The target is a bacterial tetratricopeptide repeat protein.

Target sequence: MSTIEAKLKVDQYFKLGFEHQLKGDVHLAIDYYKKSLDKQPSPEAHTFLGWAYSFLGWYDEAISECHKAIQLDPEFGNAWNDIGAYLIEKGKFEEAVFYLKKAIRCKTYNTYHYAFYNLSRIWIQKGFYGRALKYLYKALAYNANYMPAINTLNHLTKKVN

Starting minibinder sequence: LIEELRSKLAVARLFAPTFRSALKKARAEGDVREAKVFGEGLEMAQRDARKNERLLAEEIRRQ

Predicted complex (target, then binder):
Amino acid sequence: MSTIEAKLKVDQYFKLGFEHQLKGDVHLAIDYYKKSLDKQPSPEAHTFLGWAYSFLGWYDEAISECHKAIQLDPEFGNAWNDIGAYLIEKGKFEEAVFYLKKAIRCKTYNTYHYAFYNLSRIWIQKGFYGRALKYLYKALAYNANYMPAINTLNHLTKKVN
Amino acid sequence: LIEELRSKLAVARLFAPTFRSALKKARAEGDVREAKVFGEGLEMAQRDARKNERLLAEEIRRQ
Repeated sequence: MSTIEAKLKVDQYFKLGFEHQLKGDVHLAIDYYKKSLDKQPSPEAHTFLGWAYSFLGWYDEAISECHKAIQLDPEFGNAWNDIGAYLIEKGKFEEAVFYLKKAIRCKTYNTYHYAFYNLSRIWIQKGFYGRALKYLYKALAYNANYMPAINTLNHLTKKVN
Repeated sequence: LIEELRSKLAVARLFAPTFRSALKKARAEGDVREAKVFGEGLEMAQRDARKNERLLAEEIRRQ
């Protein structure tokens, strides 16, 4: 089987996993992401498998998959961000800050507004509204249409004024 | 490129009044640490606004 044929097969399983996850068929999505990884490991498939686990509330499993993505590509910022987000859900805020700060140093543009937003969430929770507002600014500067950050800005503006 | 620059400028202009208002309140309450943080945010937003105004004007002239 040629490298091109192998890549097309991996893309097919990954695409099917993503399609089923969007439909809410999370267990079937997991099966397809695993098939994609069985054919060829990839940071993308590991982080999406982790995302599927998070829908089940399986945050430890989700974090484990993101670590596998980082082992394959330490500059894959989505994996660093996702670990941070899952640690927030577990209430481990200091640990989450470490991973989120790693994410903003990666050379991927898809991570930055998510990571800045997640940092703002931590600082709001801790009552440091100045830091939170600075991170919300950075998130919206990267993506002005990012609704979670816009909604949080509206809420935070009431608190600081 | 023009749309991106307009968006970045709009975000900087949106945040600057919020930082300024919060800075004024923190100073009035004697909260030196928060005043420093809000002041840094204001300077960042103002600097970004000037940068994006310049870049936008230059890009419009090219087209």

All structures and binding effects here are computed rather than measured, with a model scoring each interface.

## Round 1: F38Q

Q: The starting design, our first baseline, has no reliably modelled position on the target, so its contacts are unknown. What happens when F38, in binder helix 2, becomes glutamine?

A: F38Q is predicted to be damaging. The binder's placement stays uncertain, so contacts cannot explain why.

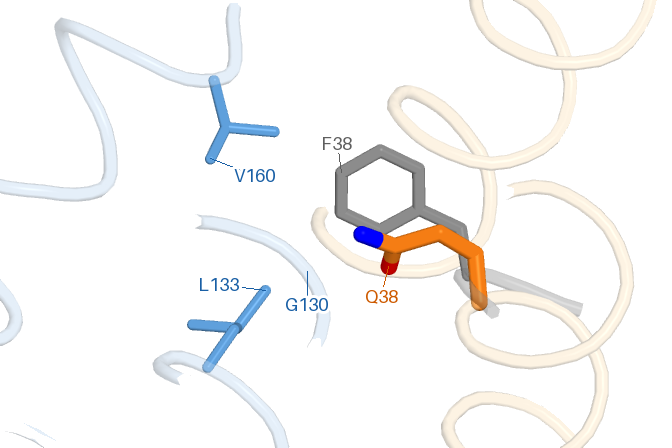
F38Q, with the old side chain in gray, the new one in orange, and target residues G130, L133 and V160 in blue. Only one of the repeated predictions is pictured each time, with dashes for its possible hydrogen bonds; the text goes by what most predictions agree on, which may be fewer bonds.

## Round 2: D48V

Q: What about D48V, which trades a negative charge on helix 2 for a nonpolar branch?

A: It is inferior by the score, again without a dependable structure to interpret. D48 stays.

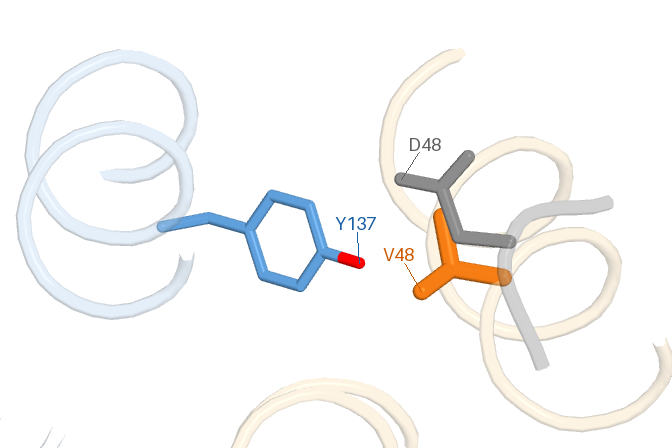
D48V beside target Y137.

## Round 3: F19Y

Q: F19Y adds a hydroxyl to a ring on binder helix 1. How does it fare?

A: The prediction is that it is damaging, and the binding geometry remains unresolved. F19 stays.

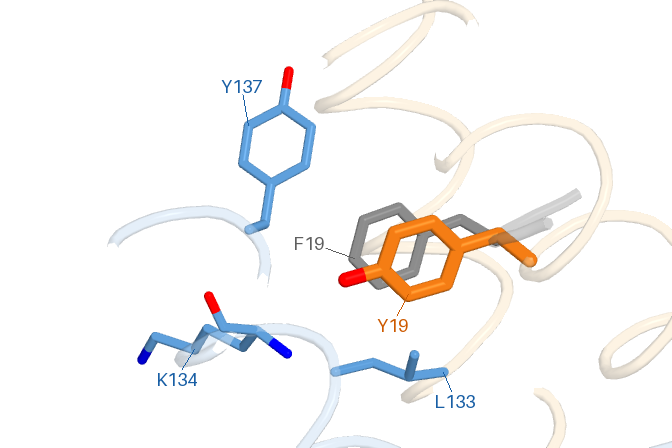
F19Y with target L133, K134 and Y137.

## Round 4: K8H

Q: Does it matter if K8H replaces a flexible lysine on helix 1 with a compact ring?

A: K8H is predicted to be tolerated, with no real gain and no clearer placement. The baseline is unchanged.

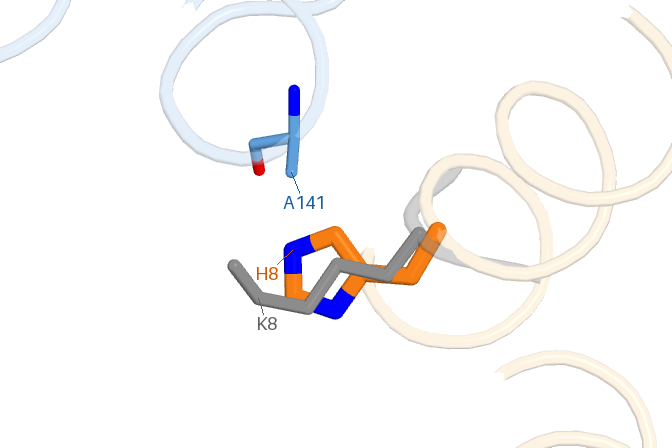
K8H near target A141.

## Round 5: F15M

Q: What if F15M swaps a rigid ring on helix 1 for a flexible nonpolar chain?

A: The variant scores as inferior and is dropped. There are no trustworthy contacts to explain it.

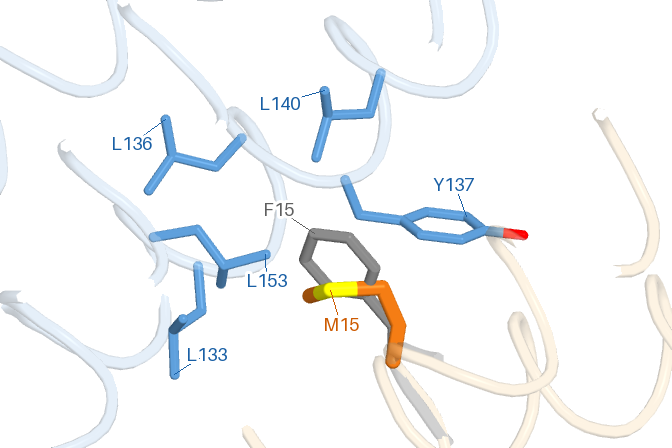
F15M among target L133, L136, Y137, L140 and L153.

## Round 6: F38Y

Q: Binder F38 still has no known partners. What does adding a hydroxyl with F38Y do?

A: It is predicted to be advantageous and becomes the baseline. The binder now has a credible placement, with Y38 against target G130 and V160. Given the glutamine result, a ring with a polar tip seems to suit this spot better than polarity alone, though no hydrogen bond accounts for the gain.

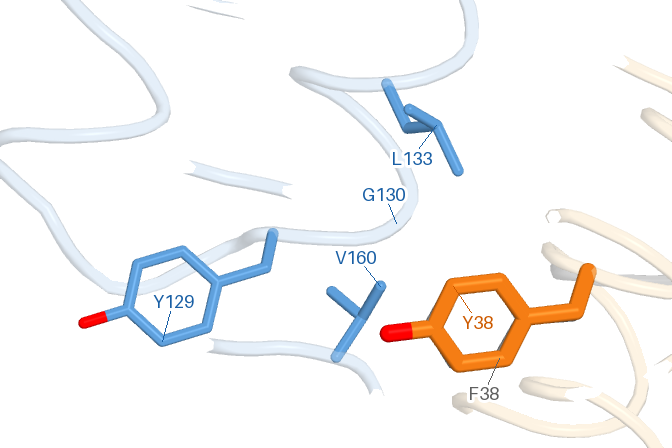
F38Y with target Y129, G130, L133 and V160.

## Round 7: R33E

Q: Binder R33, on helix 2, makes no lasting contact with the target. Does reversing its charge with R33E matter?

A: The result is superior by the score, and R33E joins the baseline. E33 has no consistent partner either, so contacts don't explain it. A negative charge may complement this lysine- and arginine-rich target region from a distance.

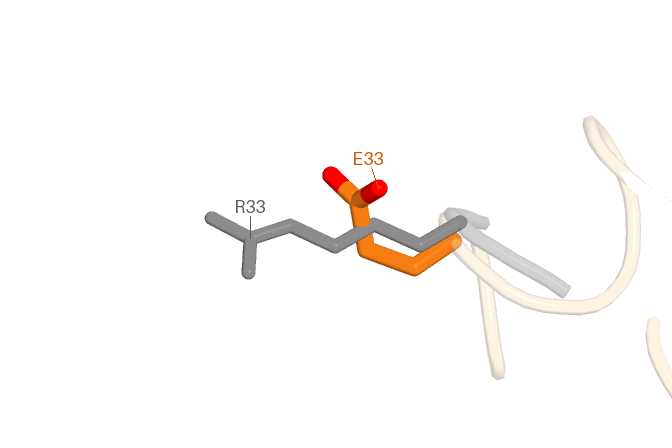
R33E, with no target residue near enough to draw.

## Round 8: A12F

Q: Binder A12, on helix 1, rests against target Y137. What happens when A12F puts a large ring there?

A: A12F is predicted to be damaging and is discarded. F12 finds no stable contact, binder K8 loses its hydrogen bond to the target's A141 backbone, and binder F15 leaves target L133. Binder T18 and Y38 gain contacts with target T157 and L133, respectively, suggesting that the bulk shifts the binder.

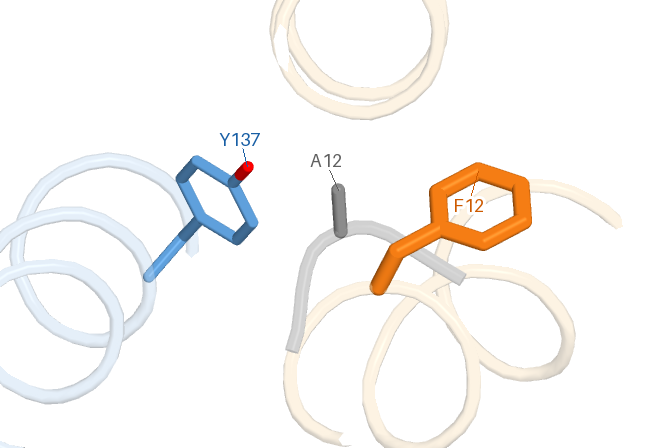
A12F beside target Y137.

## Round 9: A45M

Q: Binder A45 only grazes target Y137 from helix 2. How does the longer side chain of A45M do?

A: By the score it is inferior, so A45 stays. M45 does lie against Y137, and binder T18 and M44 reach target T157 and K138. But binder A12 loses Y137, while F15 and T18 lose target L133. The added bulk probably displaces helix 1.

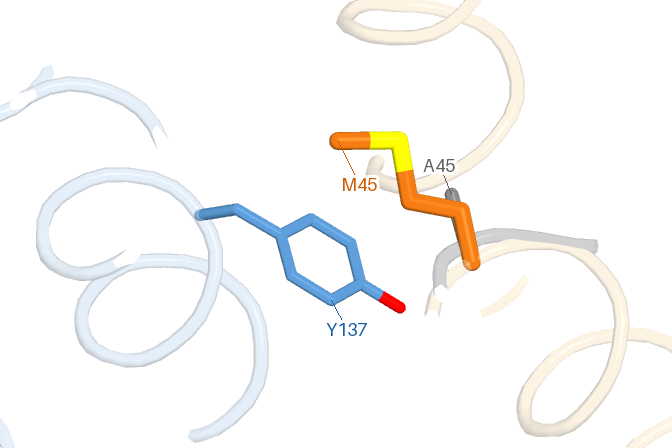
A45M beside target Y137.

## Round 10: A12V

Q: Where binder A12 meets target Y137, what does the modest enlargement A12V do?

A: It is predicted to be severely damaging, and the binder can no longer be placed reliably. With both valine and phenylalanine disfavored, there seems to be little room beyond the methyl of alanine, which stays.

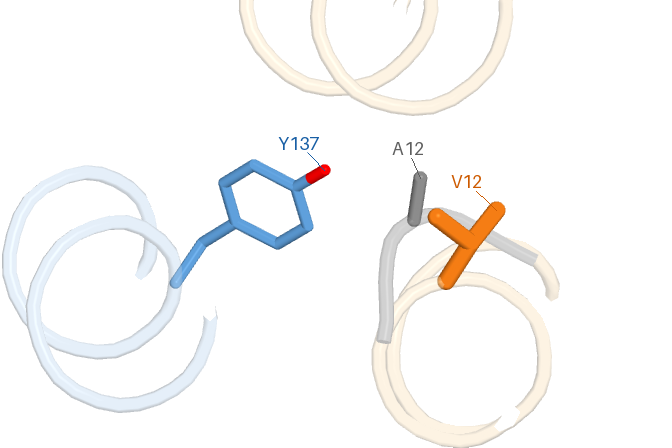
A12V next to target Y137.

## Round 11: V37S

Q: Binder V37, on helix 2, touches target G130 and R131. What if V37S makes it smaller and polar?

A: This design is far superior by the score and becomes the baseline. S37 keeps only the G130 contact, but binder E34 gains a hydrogen bond to the target's Y129 backbone, and binder Y38 reaches target L133. Glycine has no side chain, so a small residue opposite it probably lets the helices settle closer.

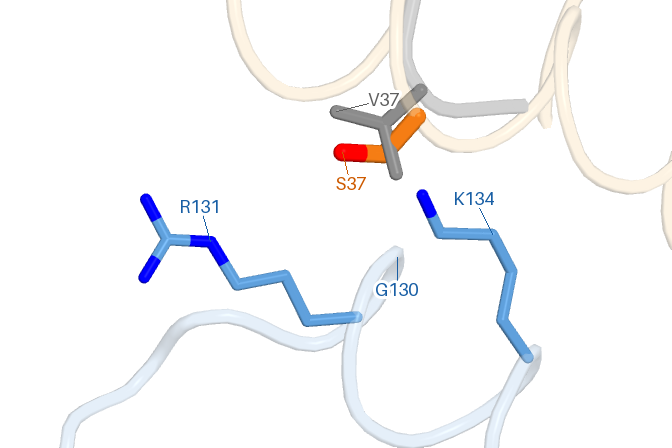
V37S with target G130, R131 and K134.

## Round 12: G39A

Q: Binder G39, on helix 2, has no persistent target contact. What is the effect of G39A?

A: It is predicted to be tolerated but no better, so G39 remains. Alanine generally favors helices more than glycine does, but A39 adds no contact.

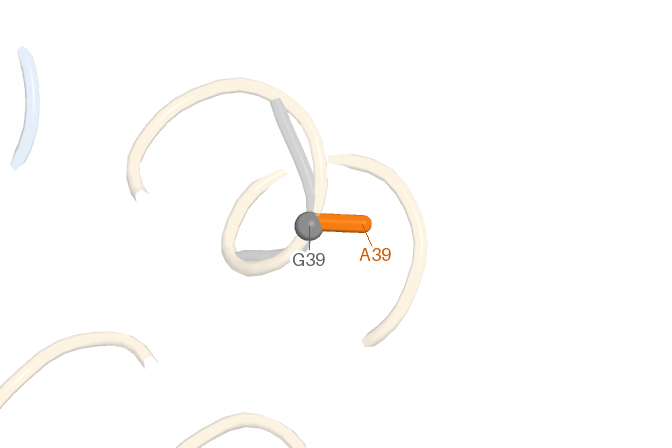
G39A, with no target residue close enough to show.

## Round 13: Y38I

Q: Binder Y38 now lies against target Y129, G130, L133 and V160. How does a shorter, branched side chain compare in Y38I?

A: It is far inferior by the score, and Y38 stays. I38 retains only G130. Binder L14 gains target L153, but binder V11, A12 and A22 lose target A141, Y137 and V160, respectively. Tyrosine's reach likely helps seat the whole binder.

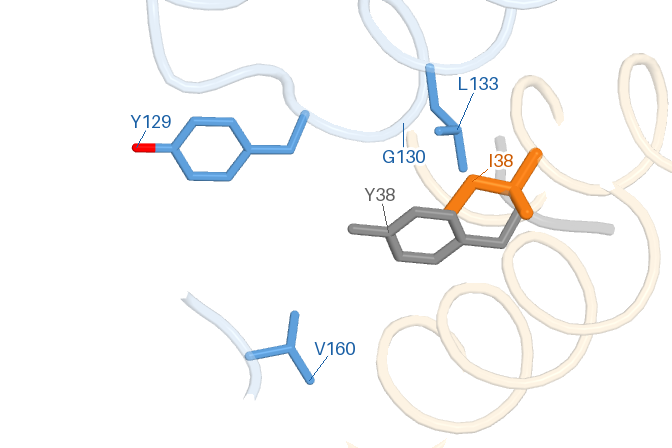
Y38I with target Y129, G130, L133 and V160.

## Round 14: M44F

Q: Binder M44, on helix 2, contacts target K134 and Y137. What comes of making it aromatic with M44F?

A: The mutation is predicted to be strongly damaging and is dropped. F44 keeps Y137 but loses K134. Binder K8 loses its hydrogen bond and F19 its contact with Y137, while L14 and T18 pick up target L153 and T157. Flexible methionine may fit where a rigid ring cannot.

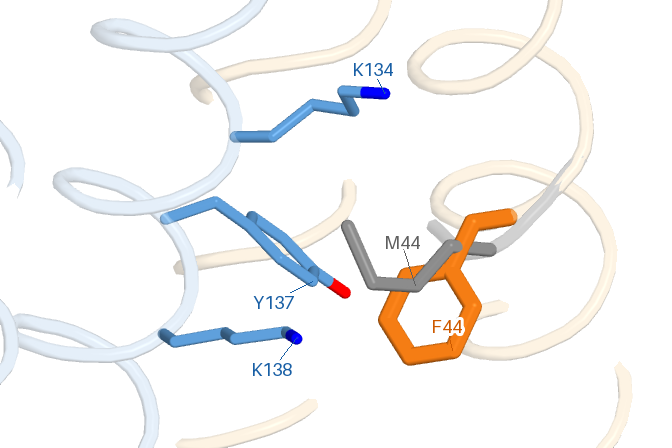
M44F with target K134, Y137 and K138.

## Round 15: S37R

Q: Binder S37 sits against target G130. What does a long, positive side chain do in S37R?

A: The score marks it as far inferior, and the binder's position becomes uncertain. Arginine probably crowds a spot where serine already outscores valine, and target R131 and K134 may repel it. S37 stays.

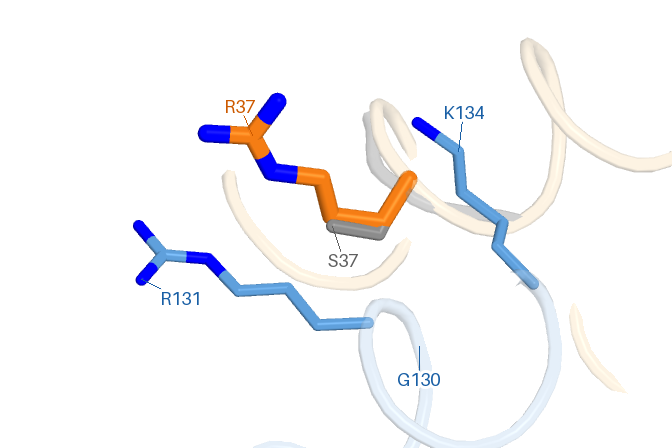
S37R with target G130, R131 and K134.

## Round 16: K8F

Q: Binder K8 hydrogen-bonds to the backbone of target A141. What changes with the nonpolar ring of K8F?

A: K8F is predicted to be highly damaging, so lysine remains. F8 touches A141, but its side chain cannot donate a hydrogen bond. Histidine can, which might explain its earlier neutral result, though that design had no reliable placement.

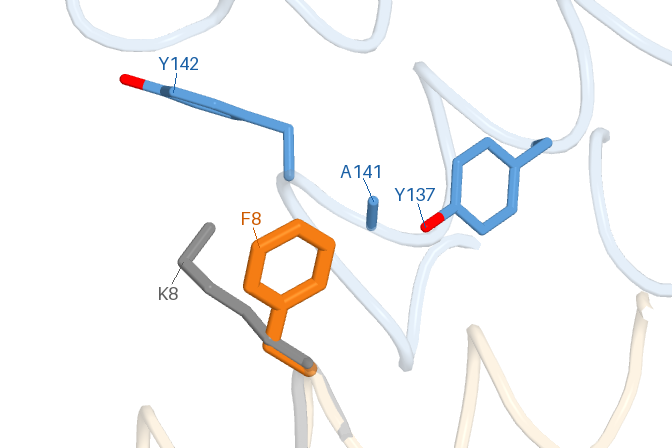
K8F with target Y137, A141 and Y142.

## Round 17: F15I

Q: Binder F15 nestles among target L133, L136, Y137, L140 and L153. How does the smaller side chain of F15I fare?

A: It is predicted to be tolerated, and the baseline keeps F15. I15 touches only Y137 and L153, and binder V11 and F19 lose target A141 and Y137. Binder T18 gains a hydrogen bond and close contact with target T157, which may compensate. Methionine's poorer result in the starting design suggests that being nonpolar is not always enough.

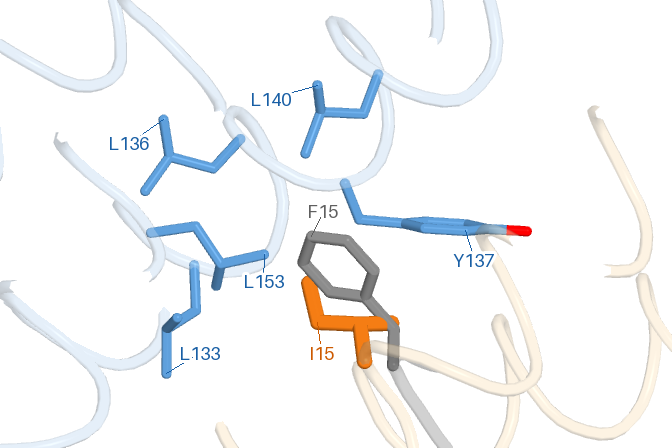
F15I among target L133, L136, Y137, L140 and L153.

## Round 18: F19W

Q: Binder F19 lies against target L133, K134 and Y137. What follows when F19W enlarges its ring?

A: The variant is far inferior by the score and is set aside. W19 keeps the same partners, but binder K8 and E34 lose hydrogen bonds to the target backbone at A141 and Y129, and binder F15 loses L133. New contacts from binder L14 and T18 to target L153 and T157 suggest that the larger ring tilts the binder.

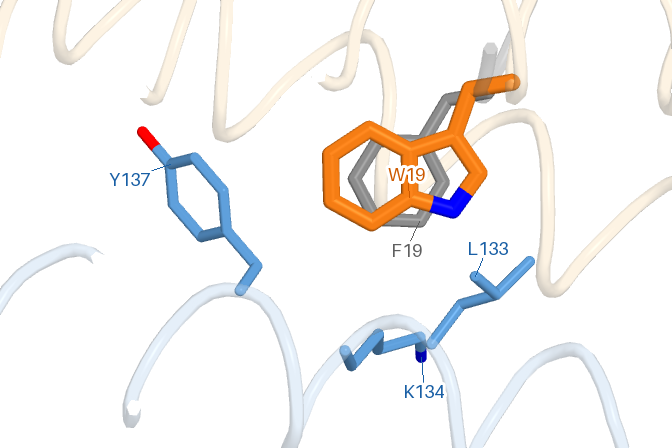
F19W with target L133, K134 and Y137.

## What this target wants

The best design carries R33E, V37S and F38Y. It is far superior to the start by the score, and its interface is predicted with confidence.

Final sequence: LIEELRSKLAVARLFAPTFRSALKKARAEGDVEEAKSYGEGLEMAQRDARKNERLLAEEIRRQ

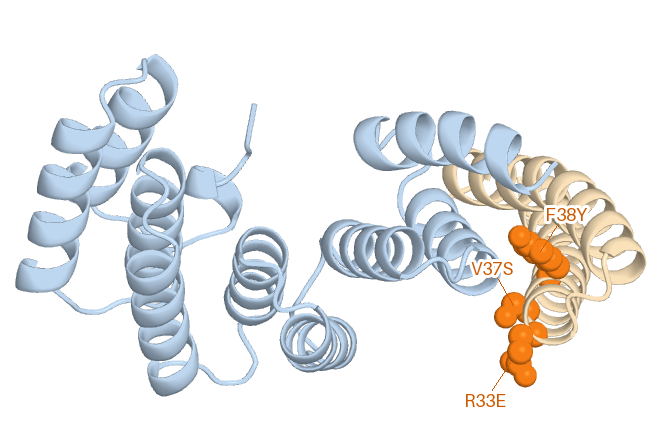
The final complex, with the target in pale blue, the binder in pale orange, and the side chains changed by R33E, V37S and F38Y as orange spheres.

The predictions favor a close-fitting, largely nonpolar core around target L133 and Y137, formed by binder V11, A12, F15, F19 and M44. Position 15 accepts isoleucine, while 19 prefers phenylalanine and 44 prefers methionine among the residues tried. Around target G130, they favor a small serine at binder position 37 and the broad ring of tyrosine at 38, with glutamate over arginine at 33, outside the contact surface.

Polar contacts frame the modelled core. Binder K8 hydrogen-bonds to the target backbone at A141, and binder E34 does so at Y129 and G130. Binder D48 hydrogen-bonds to target Y137, which valine could not do. Binder E40 forms a salt bridge with target K134, and binder S21 and K25 hydrogen-bond to target N161. Of these polar positions, only 8 and 48 are tested by mutation.

The predictions disfavor extra bulk at binder positions 12, 19, 37, 44 and 45, losing the ring at 38, and removing the hydrogen-bond donor at 8. A larger side chain can add contacts while costing others, so judge each mutation by how the whole binder sits.